# Design review: a nanobody against a Bacteroidota Fic family protein

The starting design is a 125-residue nanobody that sits against a Fic family protein from Bacteroidota, mainly through CDR2.

Target, possibly a single domain: MVQQELAEPTLYSRVLKIVDEKARSRKEISTALNQLSISGQLNVTINSLLDHGLIEWTIPDVPHSPKQQYRITRKGQGFLDLLK

Starting binder: QVQLVESGGGSVQAGGSLRLSCVASGDIGGIFNMGWFRQAPGKEREGVAALNILLARAYYADSVKGRFTVSLDNAKNTVYLQMNSLKPEDTALYYCAASKDLETFSVEPSDFAYWGQGTQVTVSA

This is the structural model for those sequences.
Amino acid sequence: MVQQELAEPTLYSRVLKIVDEKARSRKEISTALNQLSISGQLNVTINSLLDHGLIEWTIPDVPHSPKQQYRITRKGQGFLDLLK
Amino acid sequence: QVQLVESGGGSVQAGGSLRLSCVASGDIGGIFNMGWFRQAPGKEREGVAALNILLARAYYADSVKGRFTVSLDNAKNTVYLQMNSLKPEDTALYYCAASKDLETFSVEPSDFAYWGQGTQVTVSA
């Protein structure tokens, strides 16, 4: 038998929660994490969440748009709901 | 190409503590689960503790709950197992394992694709 417990927040869980509140740019996510600049680990985290369909671009036709933001998907929300 | 290297094993007396570390390297993007498994001589490998990194949720075998704590340092790509109140029955070869499977919510060995070489933990009475 295994028992579940909450662990300390991870970068993945923190990013999911940040974008669950509202769509955010990479810089806005970095600022919410109290980072002075966008870290390499944040980039890896965002790209991984994107690749697995947990977050998505708000402007999918223009990947490098200076206005690009990330929002949580229904799949991502489903994973956050497992915390309840 | 994920490489996992465990350290921190050793010998202690019952009631003692040890802290295991597992450093992940290589193509570590998309690792959503890391965990600790153990195998005593003549026994099957069993799950000890695992961390779902996406949800920040830890899973523990009943035999170790309250004594062991799994944690992660994202900046160092390192998962830890803090083992307190050790008992002789905790003696085993301890393995770090990882999964890129988004839906792994278990400590089942078959759900983990990447494995370290193991570190020995010996607890004397």
């Amino acid at each position: 038998m295994v028992q579940q417990e909450l662990a300390e927040p991870t970068l993945y869980s923190r990013v999911l929660k940040i974008v669950d509140e509202k769509a955010r740019s990479r810089k806005e996510i970095s600022t919410a994490l109290n980072q002075l600049s966008i870290s390499g680990q944040l980039n890896v985290t965002i790209n991984s969440l994107l690749d697995h369909g947990l977050i998505e671009w708000t402007i999918p036709d223009v990947p490098h748009s200076p206005k690009q933001q990330y929002r949580i998907t229904r799949k991502g929300q489903g994973f956050l709901d497992l915390l309840k | 190409q994920v490489q996992l290297v465990e350290s921190g094993g050793g010998s202690v007396q019952a009631g003692g503590s040890l802290r295991l570390s597992c450093v992940a390297s290589g193509d570590i993007g998309g690792i959503f689960n890391m965990g600790w498994f153990r195998q005593a001589p003549g026994k099957e490998r069993e799950g000890v503790a695992a961390l779902n990194i996406l949800l920040a949720r830890a899973y523990y075998a009943d035999s170790v709950k309250g004594r062991f704590t799994v944690s992660l340092d994202n900046a160092k790509n390192t998962v830890y197992l803090q083992m307190n109140s050790l008992k002789p029955e905790d003696t085993a070869l301890y393995y770090c394992a990882a999964s890129k499977d988004l839906e792994t919510f278990s400590v089942e060995p078959s759900d983990f694709a990447y494995w370290g070489q193991g570190t020995q933990v010996t607890v004397s009475a």

Numbering is sequential along each chain, without an antibody scheme. Binder I53, L54 and A56 make backbone hydrogen bonds to target T10, S13 and A7. Binder L54, L55, L102 and F105 cover a hydrophobic patch around target F79 and L82, while binder F32 lies against target Y12 and H52. All structures and binding outcomes here are computed, not measured.

## 1. Positions 29, 31 and 56

The substitutions are G to V at position 29, I to V at 31 and A to G at 56. G29 and I31 graze target V44 and Y12, and A56 meets target A7 and P9. Versus the start, the variant is predicted to bind better and becomes the reference. V29 packs against target N47 and S48, and G56 pairs backbones with target L6. Added packing or backbone freedom could be responsible.

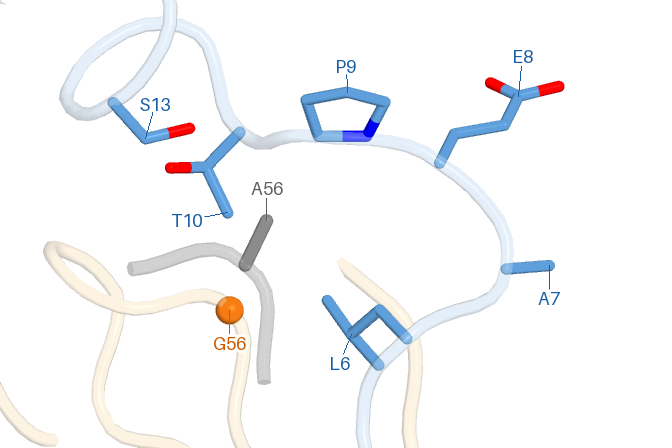
A to G at position 56 near target L6 and A7, with the old side chain gray, the new orange and the target blue. In every panel, a dashed line is a polar contact in that particular model; the discussion ignores those that don't recur across predictions.

## 2. Positions 54 and 102

L to R at position 54 and L to E at 102 replace leucines touching target L54 and F79. My read of the prediction is probably a large loss in affinity. No reliable pose emerges, plausibly because charges suit this nonpolar patch poorly.

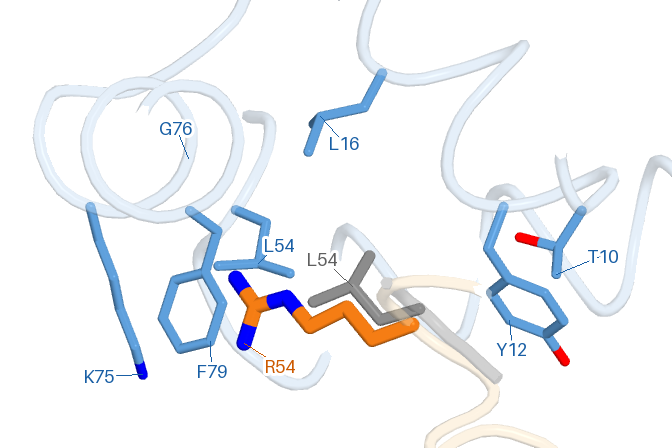
L to R at position 54, overlaid on the reference pose near target L54 and F79.

## 3. Positions 31 and 56

V to P at position 31 accompanies G to L at 56. V31 brushes target Y12, and G56 bonds to target L6. Applied to this binder, the pair yields a much looser predicted complex of uncertain geometry. Proline may distort CDR1, or leucine may crowd the backbone pairing.

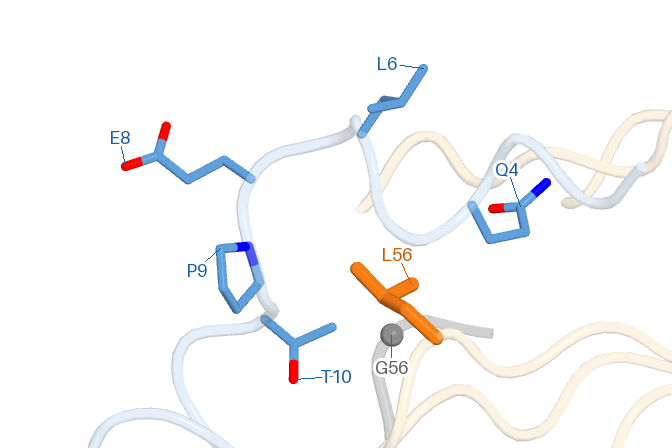
G to L at position 56 beside target L6 and E8.

## 4. Positions 53 and 55

I to P at position 53 comes with L to E at 55. I53 meets target T10 and Y12, and L55 covers target L82 and L83. The modelled interface is plausibly far less stable, with no dependable placement. Proline could disrupt the backbone bond, while glutamate puts charge against leucines.

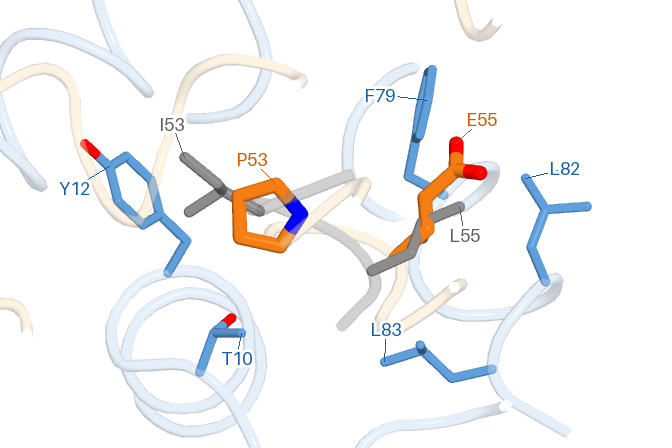
I to P at position 53 and L to E at 55, overlaid on the reference pose near target Y12 and L82.

## 5. Positions 30, 56 and 103

This trial combines G to L at position 30, G to M at 56 and E to F at 103. The glycines bond to target S48 and L6, and E103 touches target F79. Predicted engagement likely fades sharply, and the pose is unresolved. Either glycine site may lack room for bulk.

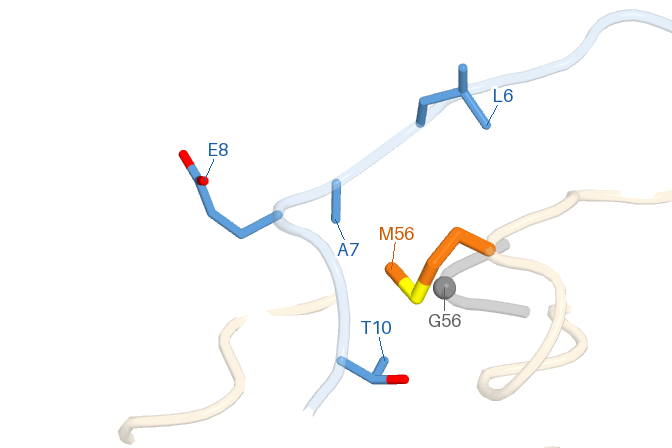
G to M at position 56 beside target L6 and A7.

## 6. Positions 57 and 103

R to S at position 57 joins E to F at 103. R57 forms a salt bridge with target E5 and bonds to the target L82 backbone, while E103 contacts target F79. The computed outcome is a greatly destabilized complex without a trustworthy pose. Serine cannot reproduce arginine's reach or charge, though phenylalanine may also contribute.

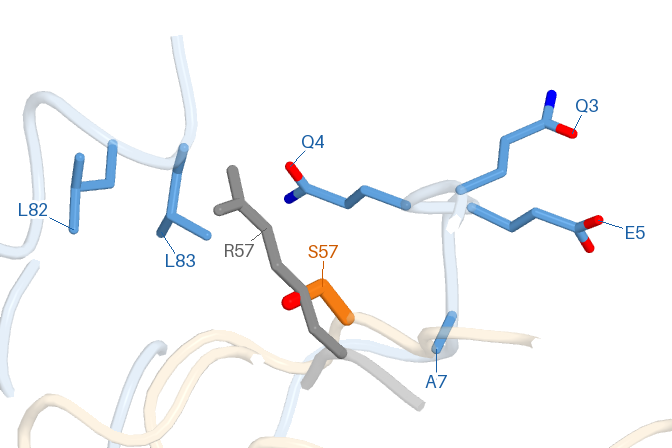
R to S at position 57 near target E5 and L82.

## 7. Positions 52 and 53

The substitutions are N to H at position 52, which has no steady contact, and I to L at 53, which meets target T10 and Y12. Versus the reference, the pair is predicted to bind better and is carried forward. Both positions keep their contact pattern, while binder V31 gains a backbone bond to target Y12, suggesting a subtle loop adjustment.

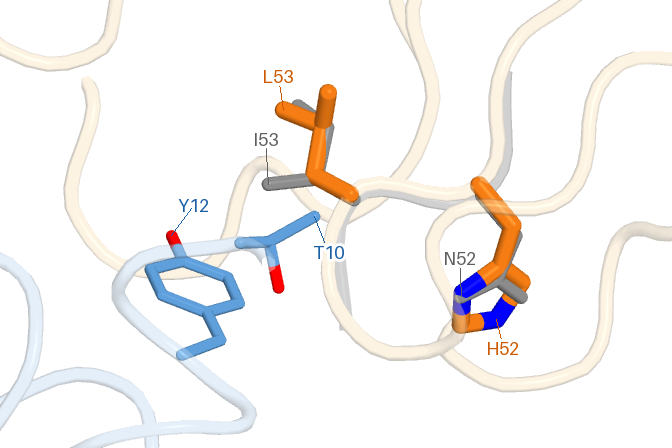
N to H at position 52 and I to L at 53, with target T10 and Y12.

## 8. Positions 30 and 57

G to S at position 30 accompanies R to L at 57. G30 bonds to target S48, and R57 reaches target Q3, E5 and L82. I read this prediction as a probable loss in affinity. S30 makes no steady contact, and L57 lies against target L6, L82 and L83. That packing apparently cannot offset the lost hydrogen bonds and CDR1 contacts with target V44 and N47.

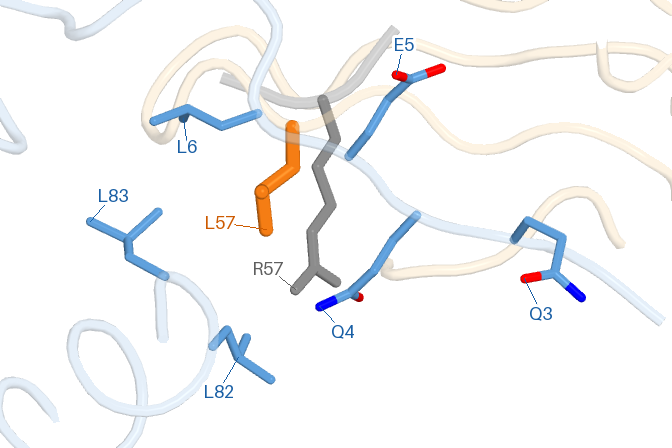
R to L at position 57 among target E5, L6 and L82.

## 9. Positions 102 and 107

L to S at position 102 comes with V to I at 107. L102 covers target H52, L54 and F79, and V107 touches target M1. Together they yield a tighter predicted binder, the new reference. S102 only skims the surface and I107 retains target M1, while binder F32, L54 and L55 gain packing against target L49, S13 and F79, respectively. A smaller residue at 102 may let the other loops settle.

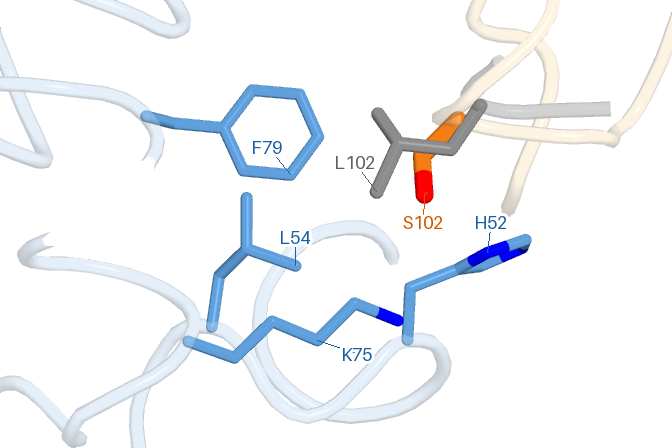
L to S at position 102 near target H52 and F79.

## 10. Positions 56 and 102

G to A at position 56 and S to L at 102 restore starting residues. G56 pairs with target L6, and S102 grazes target H52, K75 and F79. The computed interface is plausibly much less stable. L102 recovers its packing, but A56 lacks the backbone bond, and binder L54 loses its bond to target T10. Either enlargement could displace CDR2.

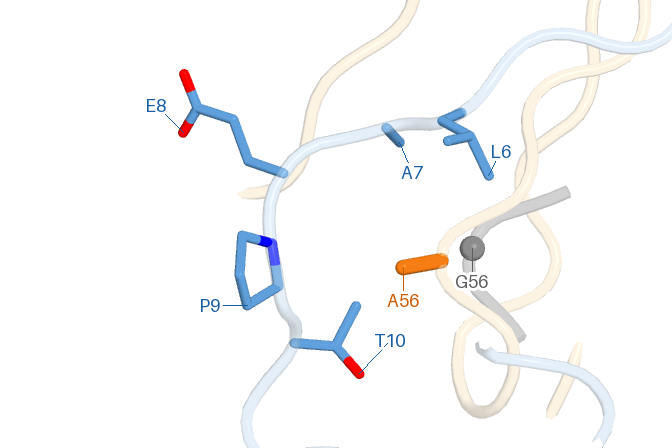
G to A at position 56 beside target L6 and T10.

## 11. Positions 28, 56 and 106

This trial makes I to Y at position 28, G to Y at 56 and S to T at 106. The old residues contact target V44, L6 and, faintly, M1. Modelled engagement likely falls steeply, leaving no credible pose. Crowding at 56 would fit earlier trials, although it is not isolated.

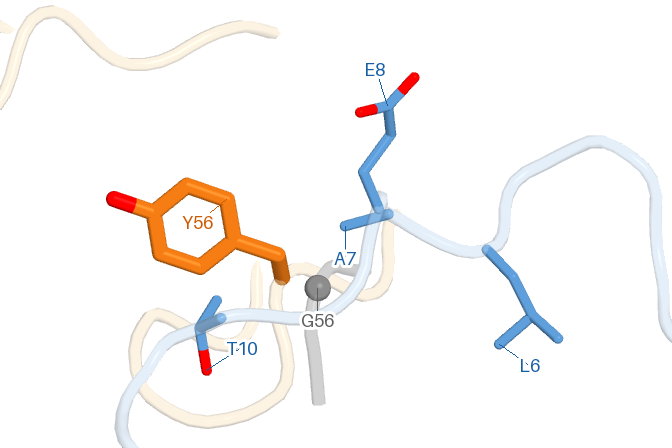
G to Y at position 56 near target L6 and E8.

## 12. Positions 58, 105 and 107

The substitutions are A to Y at position 58, F to M at 105 and I to V at 107. A58 pairs backbones with target Q4, F105 brushes target M1 and F79, and I107 rests against target M1. The predicted outcome is severe destabilization, with placement uncertain. Tyrosine might obstruct the backbone pairing.

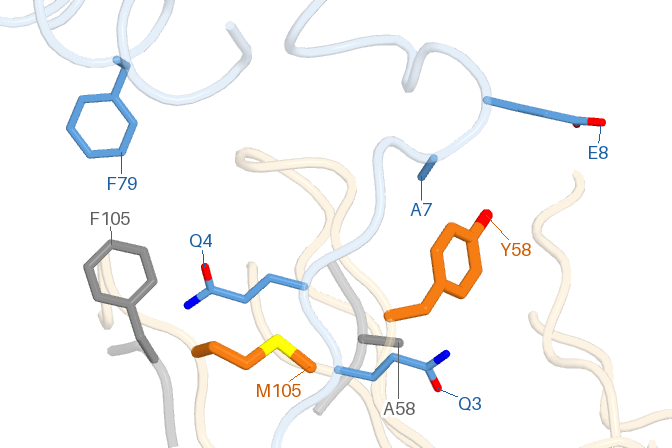
A to Y at position 58 and F to M at 105, with target Q4 and F79.

## 13. Positions 53 and 107

L to I at position 53 and I to F at 107 alter residues contacting target T10 and M1. Versus the reference, the variant is expected to bind far worse. Both contacts persist and I53 adds target Y12, but binder V31 loses its bond there, and binder F32 and L54 lose some packing. Altered branching or aromatic bulk may shift the loops.

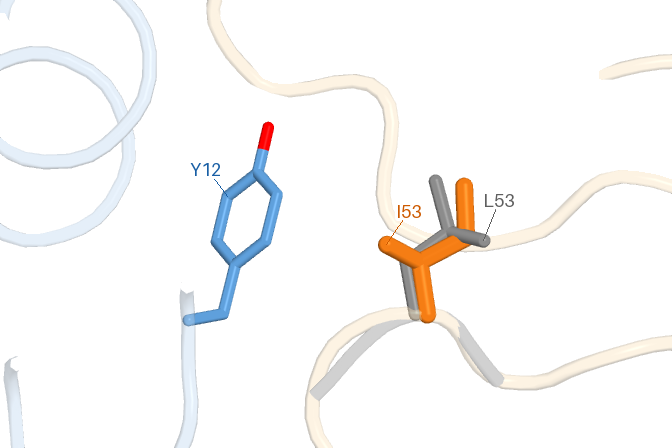
L to I at position 53 beside target Y12.

## 14. Positions 51 and 53

L to V at position 51 and L to F at 53 replace leucines contacting target L6 and T10. My read is probably no real difference in predicted affinity, so the reference stays. Both contacts survive, and F53 adds packing against target Y12. A bond made through the backbone may explain the tolerance for a ring at 53.

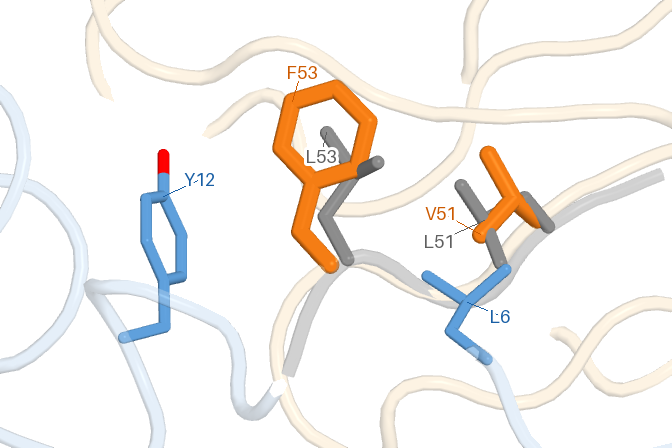
L to V at position 51 and L to F at 53, with target L6 and Y12.

## 15. Positions 29 and 105

V to L at position 29 joins F to M at 105. V29 sits against target V44 and N47, and F105 skims target M1 and F79. The pair yields a much looser predicted binder. M105 stays peripheral and L29 adds target S48, but binder I28, V31 and F32 lose contacts, suggesting that CDR1 is displaced.

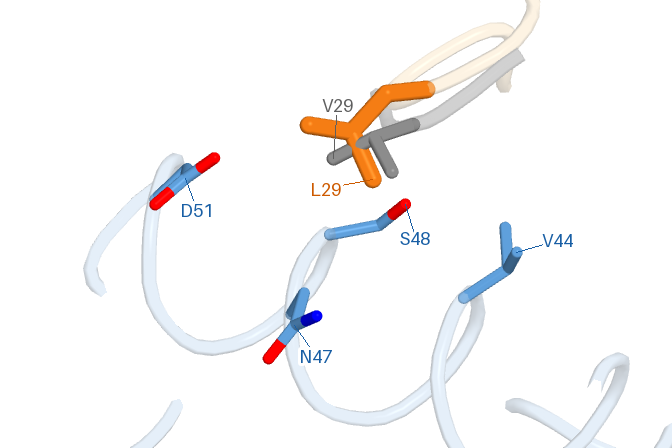
V to L at position 29 against target V44, N47 and S48.

## 16. Positions 54, 57 and 102

This trial combines L to Q at position 54, R to S at 57 and S to T at 102. Binder L54 nestles among target Y12, S13, L16 and F79, R57 bridges to target E5, and S102 grazes target H52. The predicted interface is plausibly far less stable, with no convincing pose. Losing hydrophobic packing and a salt bridge together is a likely cause.

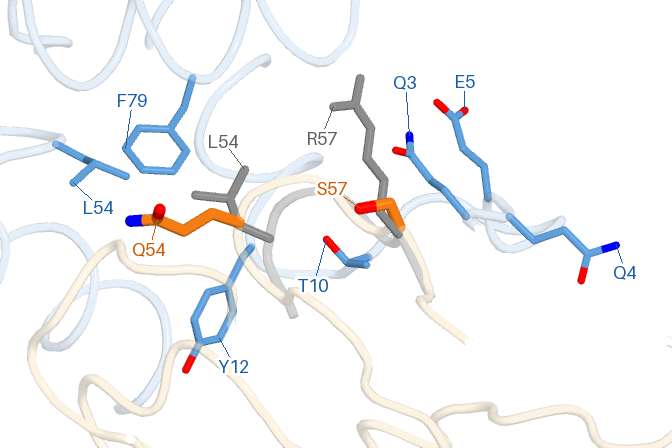
L to Q at position 54 and R to S at 57, overlaid on the reference pose near target E5, Y12 and F79.

## 17. Positions 105 and 106

F to K at position 105 accompanies S to G at 106. Both old residues brush target M1, and F105 also grazes target F79. Computed engagement likely intensifies, and this becomes the reference. The new residues hardly reach target M1, so their contacts do not explain the gain. Elsewhere, binder L53, L72 and N74 gain contacts with target Y12, T10 and L11.

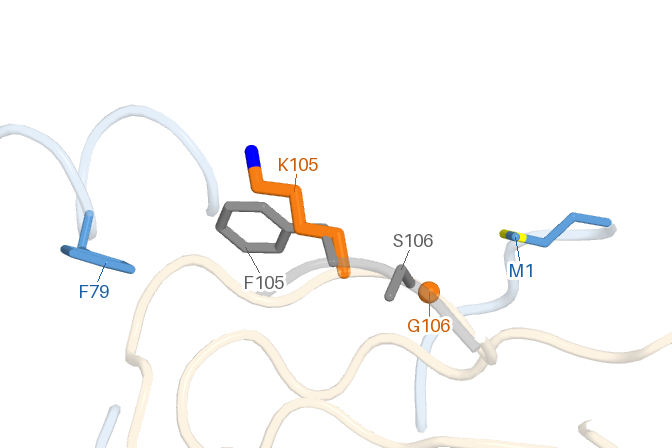
F to K at position 105 and S to G at 106, with target M1 and F79.

## 18. Positions 58 and 106

A to S at position 58 comes with G to Y at 106. A58 pairs with target Q4, and G106 skims target M1. The modelled outcome is a destabilized complex. S58 keeps the pairing and Y106 packs against target M1, but binder R57 loses target Q3 and binder K100 loses its bond to target H52. Those losses may outweigh the added packing.

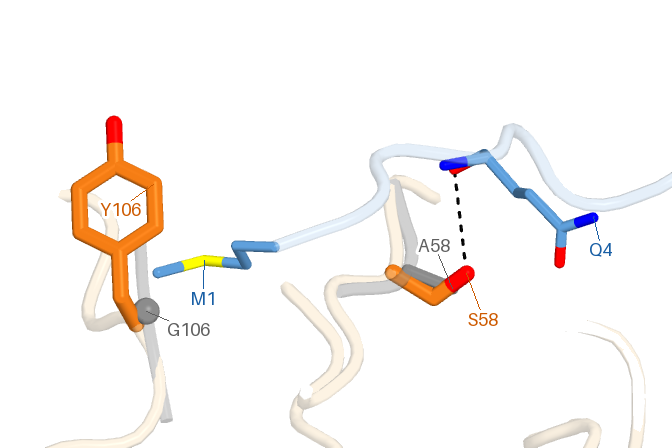
A to S at position 58 and G to Y at 106, with target Q4 and M1.

## The final design and what the target favors

The best design comes from trial 17 and also carries the substitutions of trials 1, 7 and 9. It is predicted to bind far better than the start, with a confidently modelled interface.

Final binder: QVQLVESGGGSVQAGGSLRLSCVASGDIVGVFNMGWFRQAPGKEREGVAALHLLLGRAYYADSVKGRFTVSLDNAKNTVYLQMNSLKPEDTALYYCAASKDSETKGIEPSDFAYWGQGTQVTVSA

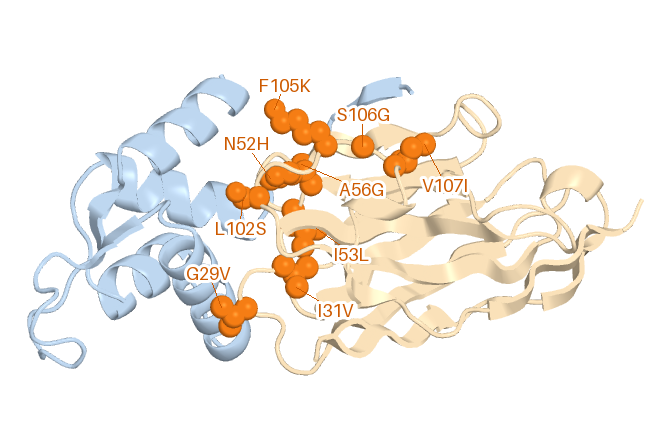
The final complex, with the target pale blue, the binder pale orange and side chains that differ from the start as orange spheres.

The predictions favor a binder that pairs backbones with the target's N-terminal segment, through binder G56, A58 and Y60 against target L6, Q4 and V2. Alongside, they favor leucines at binder 54 and 55 on the patch formed by target L16, F79, L82 and L83, arginine at 57 opposite target E5, and a hydrophobic residue such as leucine at 53 beside target Y12. In CDR1, compact V29 and G30 suit the target helix around N47 and S48, with binder F32 supplying aromatic packing. CDR3 fares best with light contact from S102, K105 and G106, and with I107 against target M1.

Since every trial changes several residues, individual preferences remain inferences. The predictions disfavor variants with anything larger than glycine at binder 30 or 56, polar or charged residues at 54 or 55, proline at 31 or 53, or no arginine at 57. Extra bulk deserves caution, because a local gain in packing repeatedly comes with lost hydrogen bonds elsewhere.